Binding a Pseudomonas Antitoxin with an Antibody Fv

The surface our antibody covers combines hydrophobic and charged side chains from helices, an arginine-bearing loop and the C-terminal tail. It belongs to an antitoxin Xre/MbcA/ParS toxin-binding domain-containing protein from Pseudomonas.

Target: MHLCVEFRENKIDKQVLEAATSLFGGDKQKALNWLNSPARALGGVKPVDASTNDVLLLINRLEYGVLQ

Starting antibody: VH: EVQLLESGGGLVQPGGSLRLSCAASGFIDEFDELSWVRQAPGKGLEWVSSIHLEIDATYYADSVKGRFTISRDNSKNTLYLQMNSLRAEDTAVYYCARIIDDDDDDGYQFVVWGQGTTVTVSS VL: QAVLTQPASLSASPGASASLTCTLRSGINVGNRGIYWYQQKPGSPPQYLLRYDSDSDKQQGSGVPSRFSGSKDASANAGILLISGLQSEDEADYYCMIKYKNRYVFGGGTKLTVL

Computed backbone of the complex, before any changes:
């Protein structure tokens, strides 16, 4: 388990943020924007409001195109 | 069924610019990626650039990064490749390709290639 | 080091089988990704043949004969395209492809000659 200090970013799991940042080629701001936007793959839920597992699976599928 | 039609190829001098277009007919899912793939005369396939439609993320081969820009219009039915600072080694047939994430339905898959448009970079 | 390696050429007789390999670079495991296969005849765009991930997760391209099939050889870290019952029309270039780190990577292609 990884604990985040969330006084500025409210409950973004660090593992999710790192994976999303990698998805956007190191662009953390694009990653944060995406994490805070409704995602159709999550039924219209924002990634920040979805389970960590669901978000990590989605990021992996986006990055590699198939299950890894 | 989706069909892809490329246009905008031609003869251009080194250092010049061209803009390629790819018109798509039919429905494009947000999980689709649209790609440019090129093939130099007598050579194999080389991926050039892709855009992931839902997240609007763009990716480039190292050989074109900083010179080429992939984009799409607001309708999401036309893909562009802006090619600047062209070099002789960019001479190729450029294909537009749609690559679909296929992990979620009844085995139906849309991997579609256009007919290609030829870019020749020569003095 | 190339991400995907294919032999440059392969020959086989009509009616026989051809086994085309696509070897992944060390550090990229064949077992956890789909391998896409394309056929290209001279003067034409590539055409999608099939994807193979596992026997329960595979896809034949529309109109592609069942004599084309995919598999994996985990010990060789390779994807395999098997073409059985070879016909003269199968003479073509064959490419494998994977998605890796947000990039699409093609093998160098295999020219199949049917003698």

All structures and binding effects here come from computer models, with nothing measured. Numbering is sequential along each chain, and antibody residues are marked heavy-chain or light-chain. Each design is compared with the baseline, the best variant so far.

Problem. We put methionine in place of light-chain Tyr100, which rests against target Tyr64 from CDR-L3. Does this improve or worsen binding?

Solution. It worsens predicted binding, so the baseline stands. No reliable pose emerges, and a preference for an aromatic ring here is only an inference.

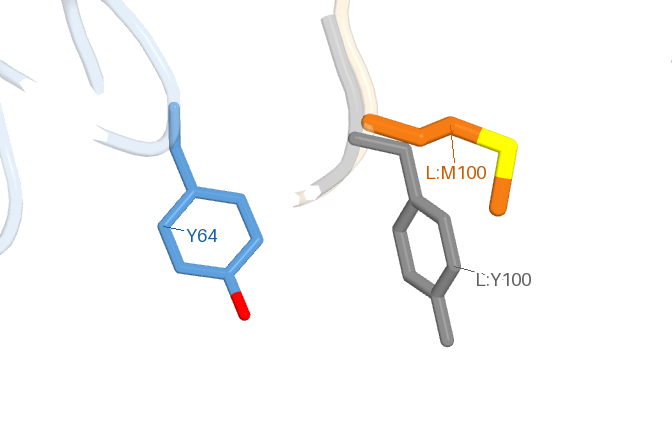
Methionine in place of light-chain Tyr100 beside target Tyr64, with the old side chain gray, the new orange and the target blue. These views use one predicted model apiece and draw its polar contacts as dashes; the text goes by what most predictions agree on, which may be fewer bonds.

Problem. Light-chain Asn102, in CDR-L3, lies against target Glu63, and their backbones hydrogen-bond. Should we expect serine in its place to boost binding?

Solution. Yes, a large boost is predicted, and this becomes the baseline. Serine gives up the packing but keeps the bond, while light-chain Lys101 gains its own backbone bond to Glu63. The smaller side chain may let the backbones fit more closely.

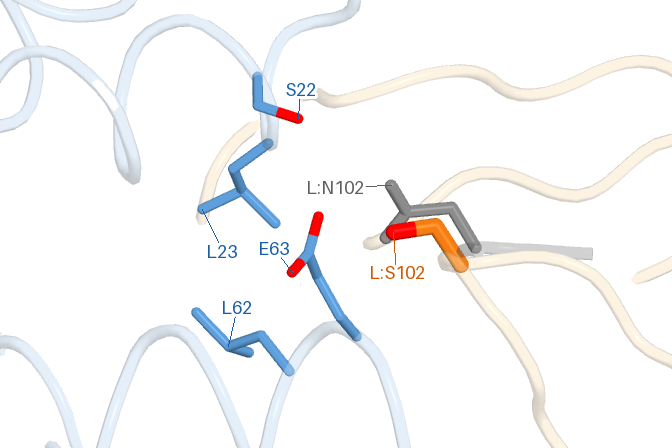
Serine in place of light-chain Asn102, with target Ser22, Leu23, Leu62 and Glu63.

Problem. Nearby, light-chain Lys99 hydrogen-bonds to the target's Leu62 backbone and lies along Glu63 and Tyr64. Is phenylalanine in its place bad news?

Solution. Yes, very bad news for predicted binding, and lysine stays. The variant cannot be placed with confidence, but phenylalanine's side chain cannot donate a hydrogen bond, which probably matters.

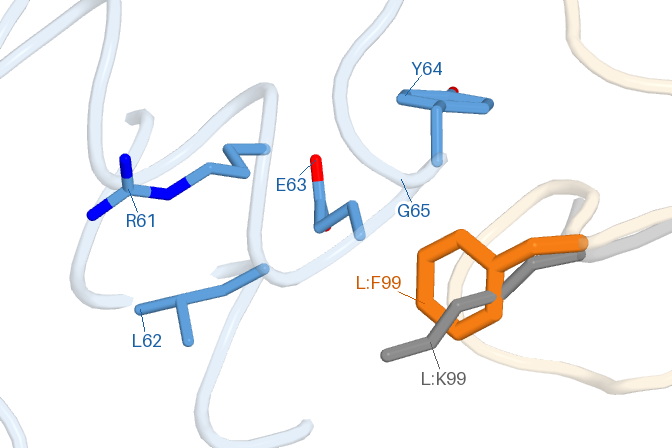
Phenylalanine in place of light-chain Lys99, overlaid on the baseline pose, with target Arg61 through Gly65.

Problem. We put phenylalanine in place of light-chain Arg33 (CDR-L1) and tyrosine in place of light-chain Asp53 (CDR-L2). The arginine grazes target Tyr64, Leu67 and Gln68, and the aspartate grazes Val66 and Leu67. Does binding improve or worsen?

Solution. It improves in the model, and both replacements join the baseline. The phenylalanine meets target Tyr64, while the tyrosine sits against Val66 and hydrogen-bonds to Gln68. Firmer contact around the tail plausibly helps, though neither replacement can be credited alone.

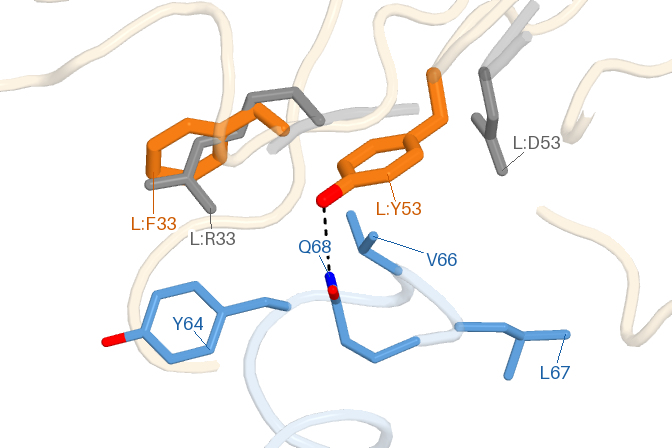
Phenylalanine and tyrosine in place of light-chain Arg33 and Asp53, with target Tyr64, Val66, Leu67 and Gln68.

Problem. Light-chain Lys99 still bonds to the target's Leu62 backbone and contacts Glu63 and Tyr64. Should we expect a boost from tryptophan in its place?

Solution. No, expect a steep decline, so we keep lysine. Again there is no trustworthy pose. Both aromatic results suggest that this site needs a slender, positively charged hydrogen-bond donor.

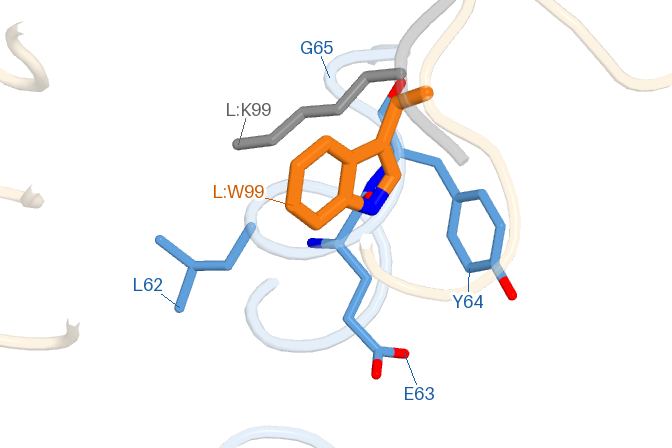
Tryptophan in place of light-chain Lys99, overlaid on the baseline pose, with target Leu62 through Gly65.

Problem. Heavy-chain Phe31 (CDR-H1) touches target Arg40 and Ala41, and heavy-chain Ile55 (CDR-H2) touches Leu23, Phe24 and Trp34. Is it bad news to put glutamate in place of the first and valine in place of the second?

Solution. Yes, predicted binding falls sharply, and neither is kept. Glutamate forms a salt bridge with target Arg40 but loses Ala41. Valine retains Phe24 and Trp34 but trades Leu23 for Leu62. Reduced hydrophobic bulk at either position could be responsible.

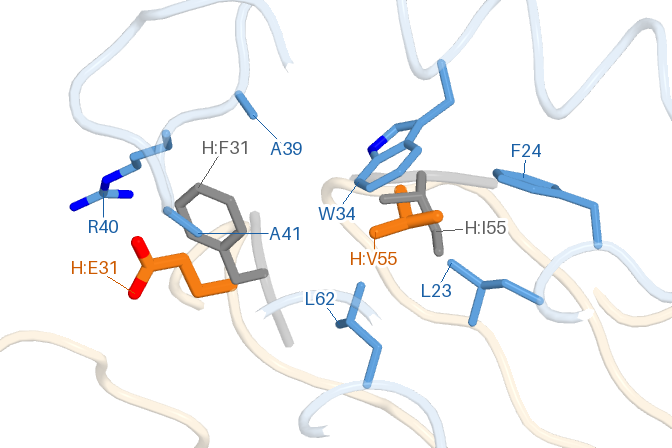
Glutamate and valine in place of heavy-chain Phe31 and Ile55, with target residues including Leu23, Phe24, Trp34 and Arg40.

Problem. Now tryptophan goes in place of heavy-chain Phe31, which touches target Arg40 and Ala41, and isoleucine in place of light-chain Asp57 (CDR-L2), which has no stable contact. Is binding better or worse?

Solution. Neither; the prediction looks neutral, and the baseline holds. Tryptophan makes no lasting contact, while isoleucine reaches target Gln68. Heavy-chain Asp29 and Glu54 gain hydrogen bonds to target Arg40 and Ala41 respectively, and light-chain Tyr53 shifts from target Val66 to Leu67. Gains and losses may cancel.

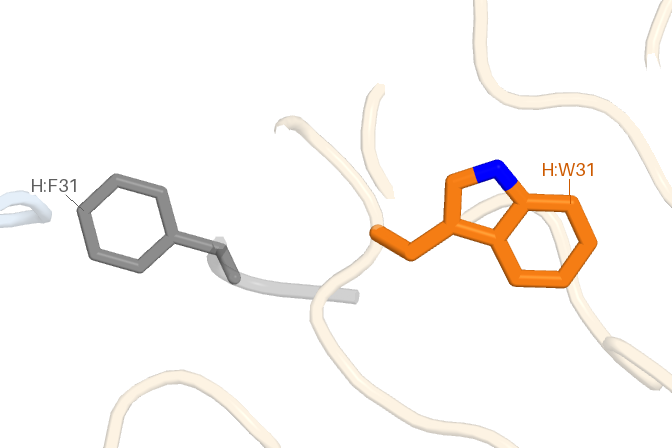
Tryptophan in place of heavy-chain Phe31, with the baseline antibody overlaid on the new pose.

Problem. Light-chain Tyr53 leans on target Val66 and hydrogen-bonds to Gln68. Is lysine in its place likely to boost binding?

Solution. No, expect a decline, so tyrosine stays. Lysine still meets target Val66 and bonds instead to the Leu67 backbone. A flexible chain may hold the tail less well than a rigid ring.

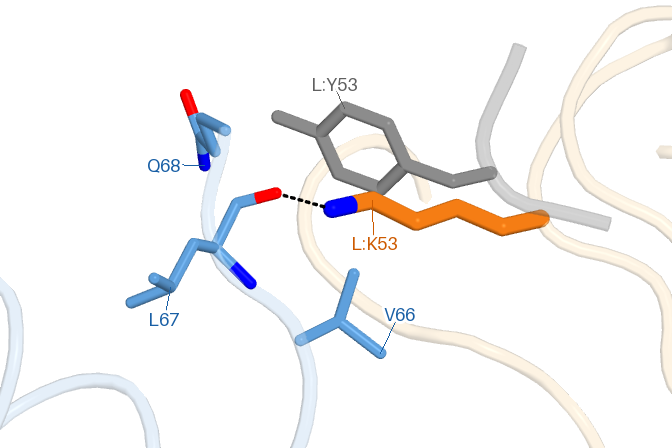
Lysine in place of light-chain Tyr53, with target Val66, Leu67 and Gln68.

Problem. Heavy-chain Glu30, in CDR-H1, forms a salt bridge with target Arg40. May I ask whether aspartate in its place is bad news?

Solution. It is predicted to be neither good nor bad, and the baseline is unchanged. The shorter acid loses the bridge, which suggests that this pairing contributes little.

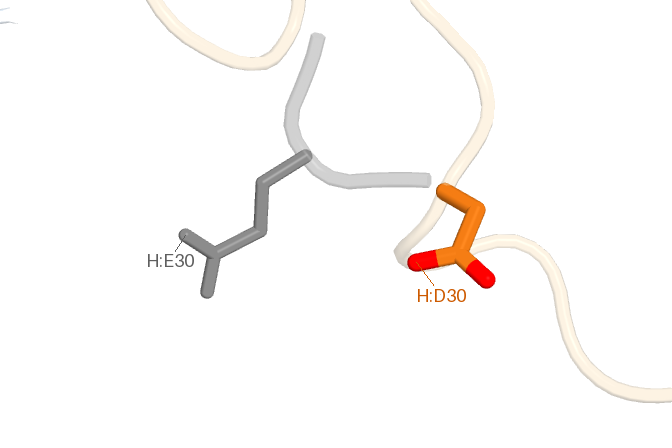
Aspartate in place of heavy-chain Glu30, with the baseline antibody overlaid on the new pose.

Problem. Heavy-chain His52, in CDR-H2, presses against target Leu62. Can you tell whether asparagine in its place improves or worsens binding?

Solution. It improves computed binding and enters the baseline. Asparagine only brushes target Leu62, which heavy-chain Ile55 now contacts. Heavy-chain Glu54 exchanges its bond to the target's Arg40 backbone for a salt bridge with Arg61. The smaller residue seems to give its neighbours room to settle.

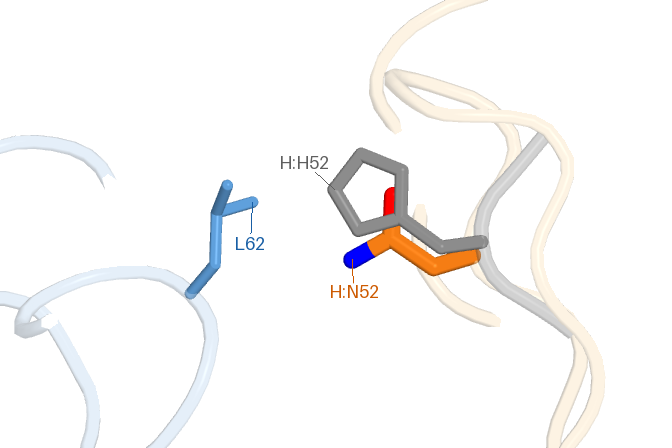
Asparagine in place of heavy-chain His52, with target Leu62.

Problem. We put valine in place of heavy-chain Phe31, now against target Arg40, and phenylalanine in place of light-chain Tyr100, against target Tyr64. Should we expect a boost?

Solution. No, expect about the same binding, and neither is adopted. Valine loses steady contact and heavy-chain Glu30 loses its bridge, while the new phenylalanine still meets target Tyr64. The ring at light-chain position 100 may matter more than its hydroxyl.

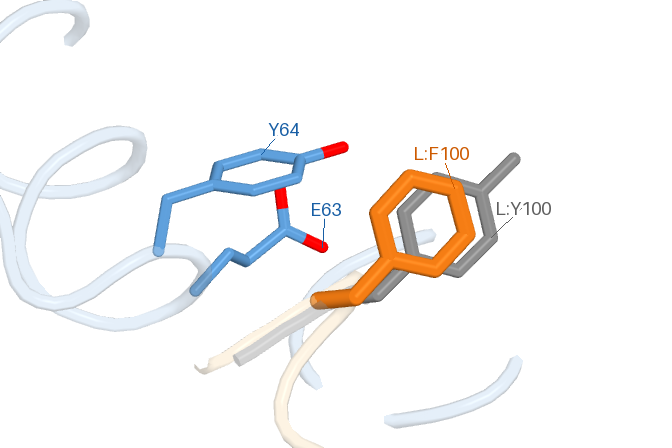
Phenylalanine in place of light-chain Tyr100, with target Glu63 and Tyr64.

Problem. Heavy-chain Glu54, in CDR-H2, pairs with target Arg61 and touches Leu62. Would histidine in its place be bad news?

Solution. Yes, modelled binding weakens, and glutamate remains. Histidine lies against target Ala39 and Arg40 instead, which apparently does not make up for the lost salt bridge.

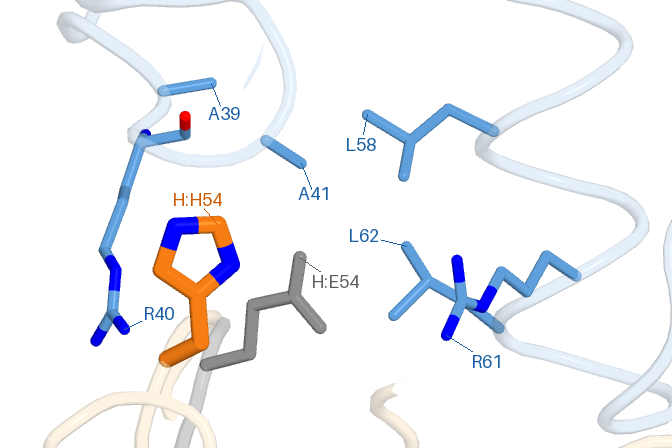
Histidine in place of heavy-chain Glu54, with target residues including Ala39, Arg40, Arg61 and Leu62.

Problem. Tyrosine goes in place of heavy-chain Asp103 (CDR-H3), currently without a stable contact, and arginine in place of light-chain Ser102, backbone-bonded to target Glu63. Does the pair improve or worsen binding?

Solution. It worsens predicted binding and is set aside. Tyrosine finds no steady partner. Arginine keeps the backbone bond, hydrogen-bonds to target Ser22, contacts Leu23 and forms a salt bridge with Glu63. These added contacts do not explain the decline.

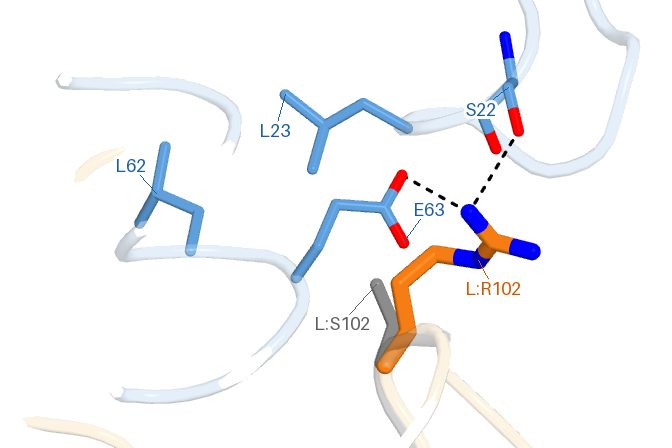
Arginine in place of light-chain Ser102, with target Ser22, Leu23, Leu62 and Glu63.

Problem. Heavy-chain Tyr59 (CDR-H2) hydrogen-bonds to the target's Leu23 backbone, while light-chain Gly34 (CDR-L1) has no consistent contact. Should methionine and glutamine in their respective places boost binding?

Solution. No, a decline is predicted, and the baseline stands. Methionine touches target Gly25 without making the hydrogen bond, and glutamine skims Val66 and Leu67. The lost bond is a plausible cause, though this design cannot separate the replacements.

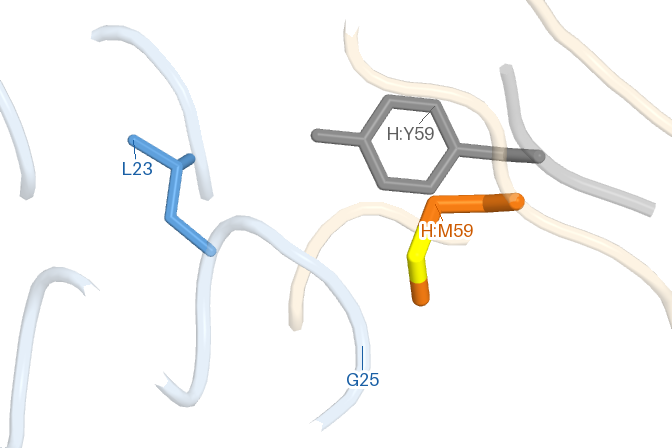
Methionine in place of heavy-chain Tyr59, with target Leu23 and Gly25.

Problem. Is glutamine in place of light-chain Gly34, which lacks a steady partner, bad news on its own?

Solution. No, the prediction is neither good nor bad, and glycine stays. Glutamine scarcely reaches target Gly65 and Val66. This points to losing heavy-chain Tyr59 as the likelier cause of the previous decline.

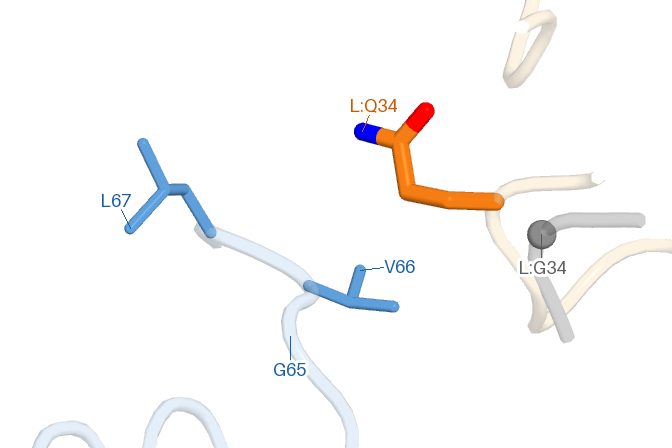
Glutamine in place of light-chain Gly34, with target Gly65, Val66 and Leu67.

The best design carries heavy-chain Asn52 and light-chain Phe33, Tyr53 and Ser102. It is predicted to bind far better than the start, with a confidently modelled interface.

Final antibody: VH: EVQLLESGGGLVQPGGSLRLSCAASGFIDEFDELSWVRQAPGKGLEWVSSINLEIDATYYADSVKGRFTISRDNSKNTLYLQMNSLRAEDTAVYYCARIIDDDDDDGYQFVVWGQGTTVTVSS VL: QAVLTQPASLSASPGASASLTCTLRSGINVGNFGIYWYQQKPGSPPQYLLRYYSDSDKQQGSGVPSRFSGSKDASANAGILLISGLQSEDEADYYCMIKYKSRYVFGGGTKLTVL

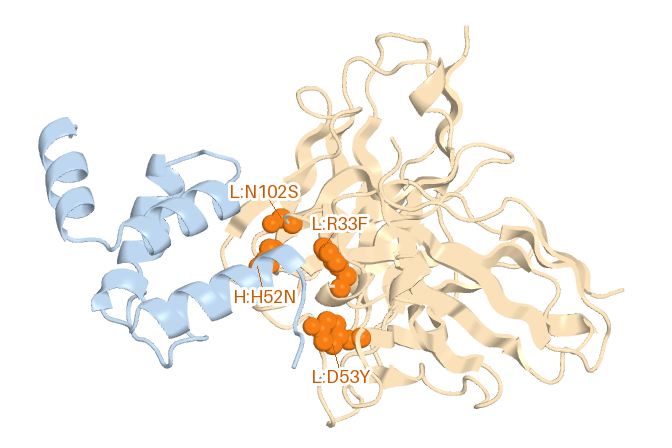
The final complex, with the target pale blue, the antibody pale orange and the replaced side chains as orange spheres.

What, then, does this target want? Around target Leu62 to Tyr64, the predictions favor lysine at light-chain position 99, an aromatic ring at 100 and a small, backbone-bonding serine at 102. They also favor aromatics at light-chain 33 and 53, introduced together, although the latter's tail contacts do not persist in the final model.

On the heavy chain, they favor a compact asparagine at 52, glutamate at 54 facing target Arg61, and probably tyrosine at 59 bonding to the target's Leu23 backbone. Heavy-chain Ile55 covers the target's hydrophobic Leu23, Phe24, Trp34 and Leu62, while contacts with Arg40 look more negotiable.

The predictions argue most strongly against aromatics at light-chain 99 and against combining glutamate at heavy-chain 31 with valine at 55. They also warn against judging a replacement by its added contacts alone, since smaller side chains that touch less sometimes serve this surface better.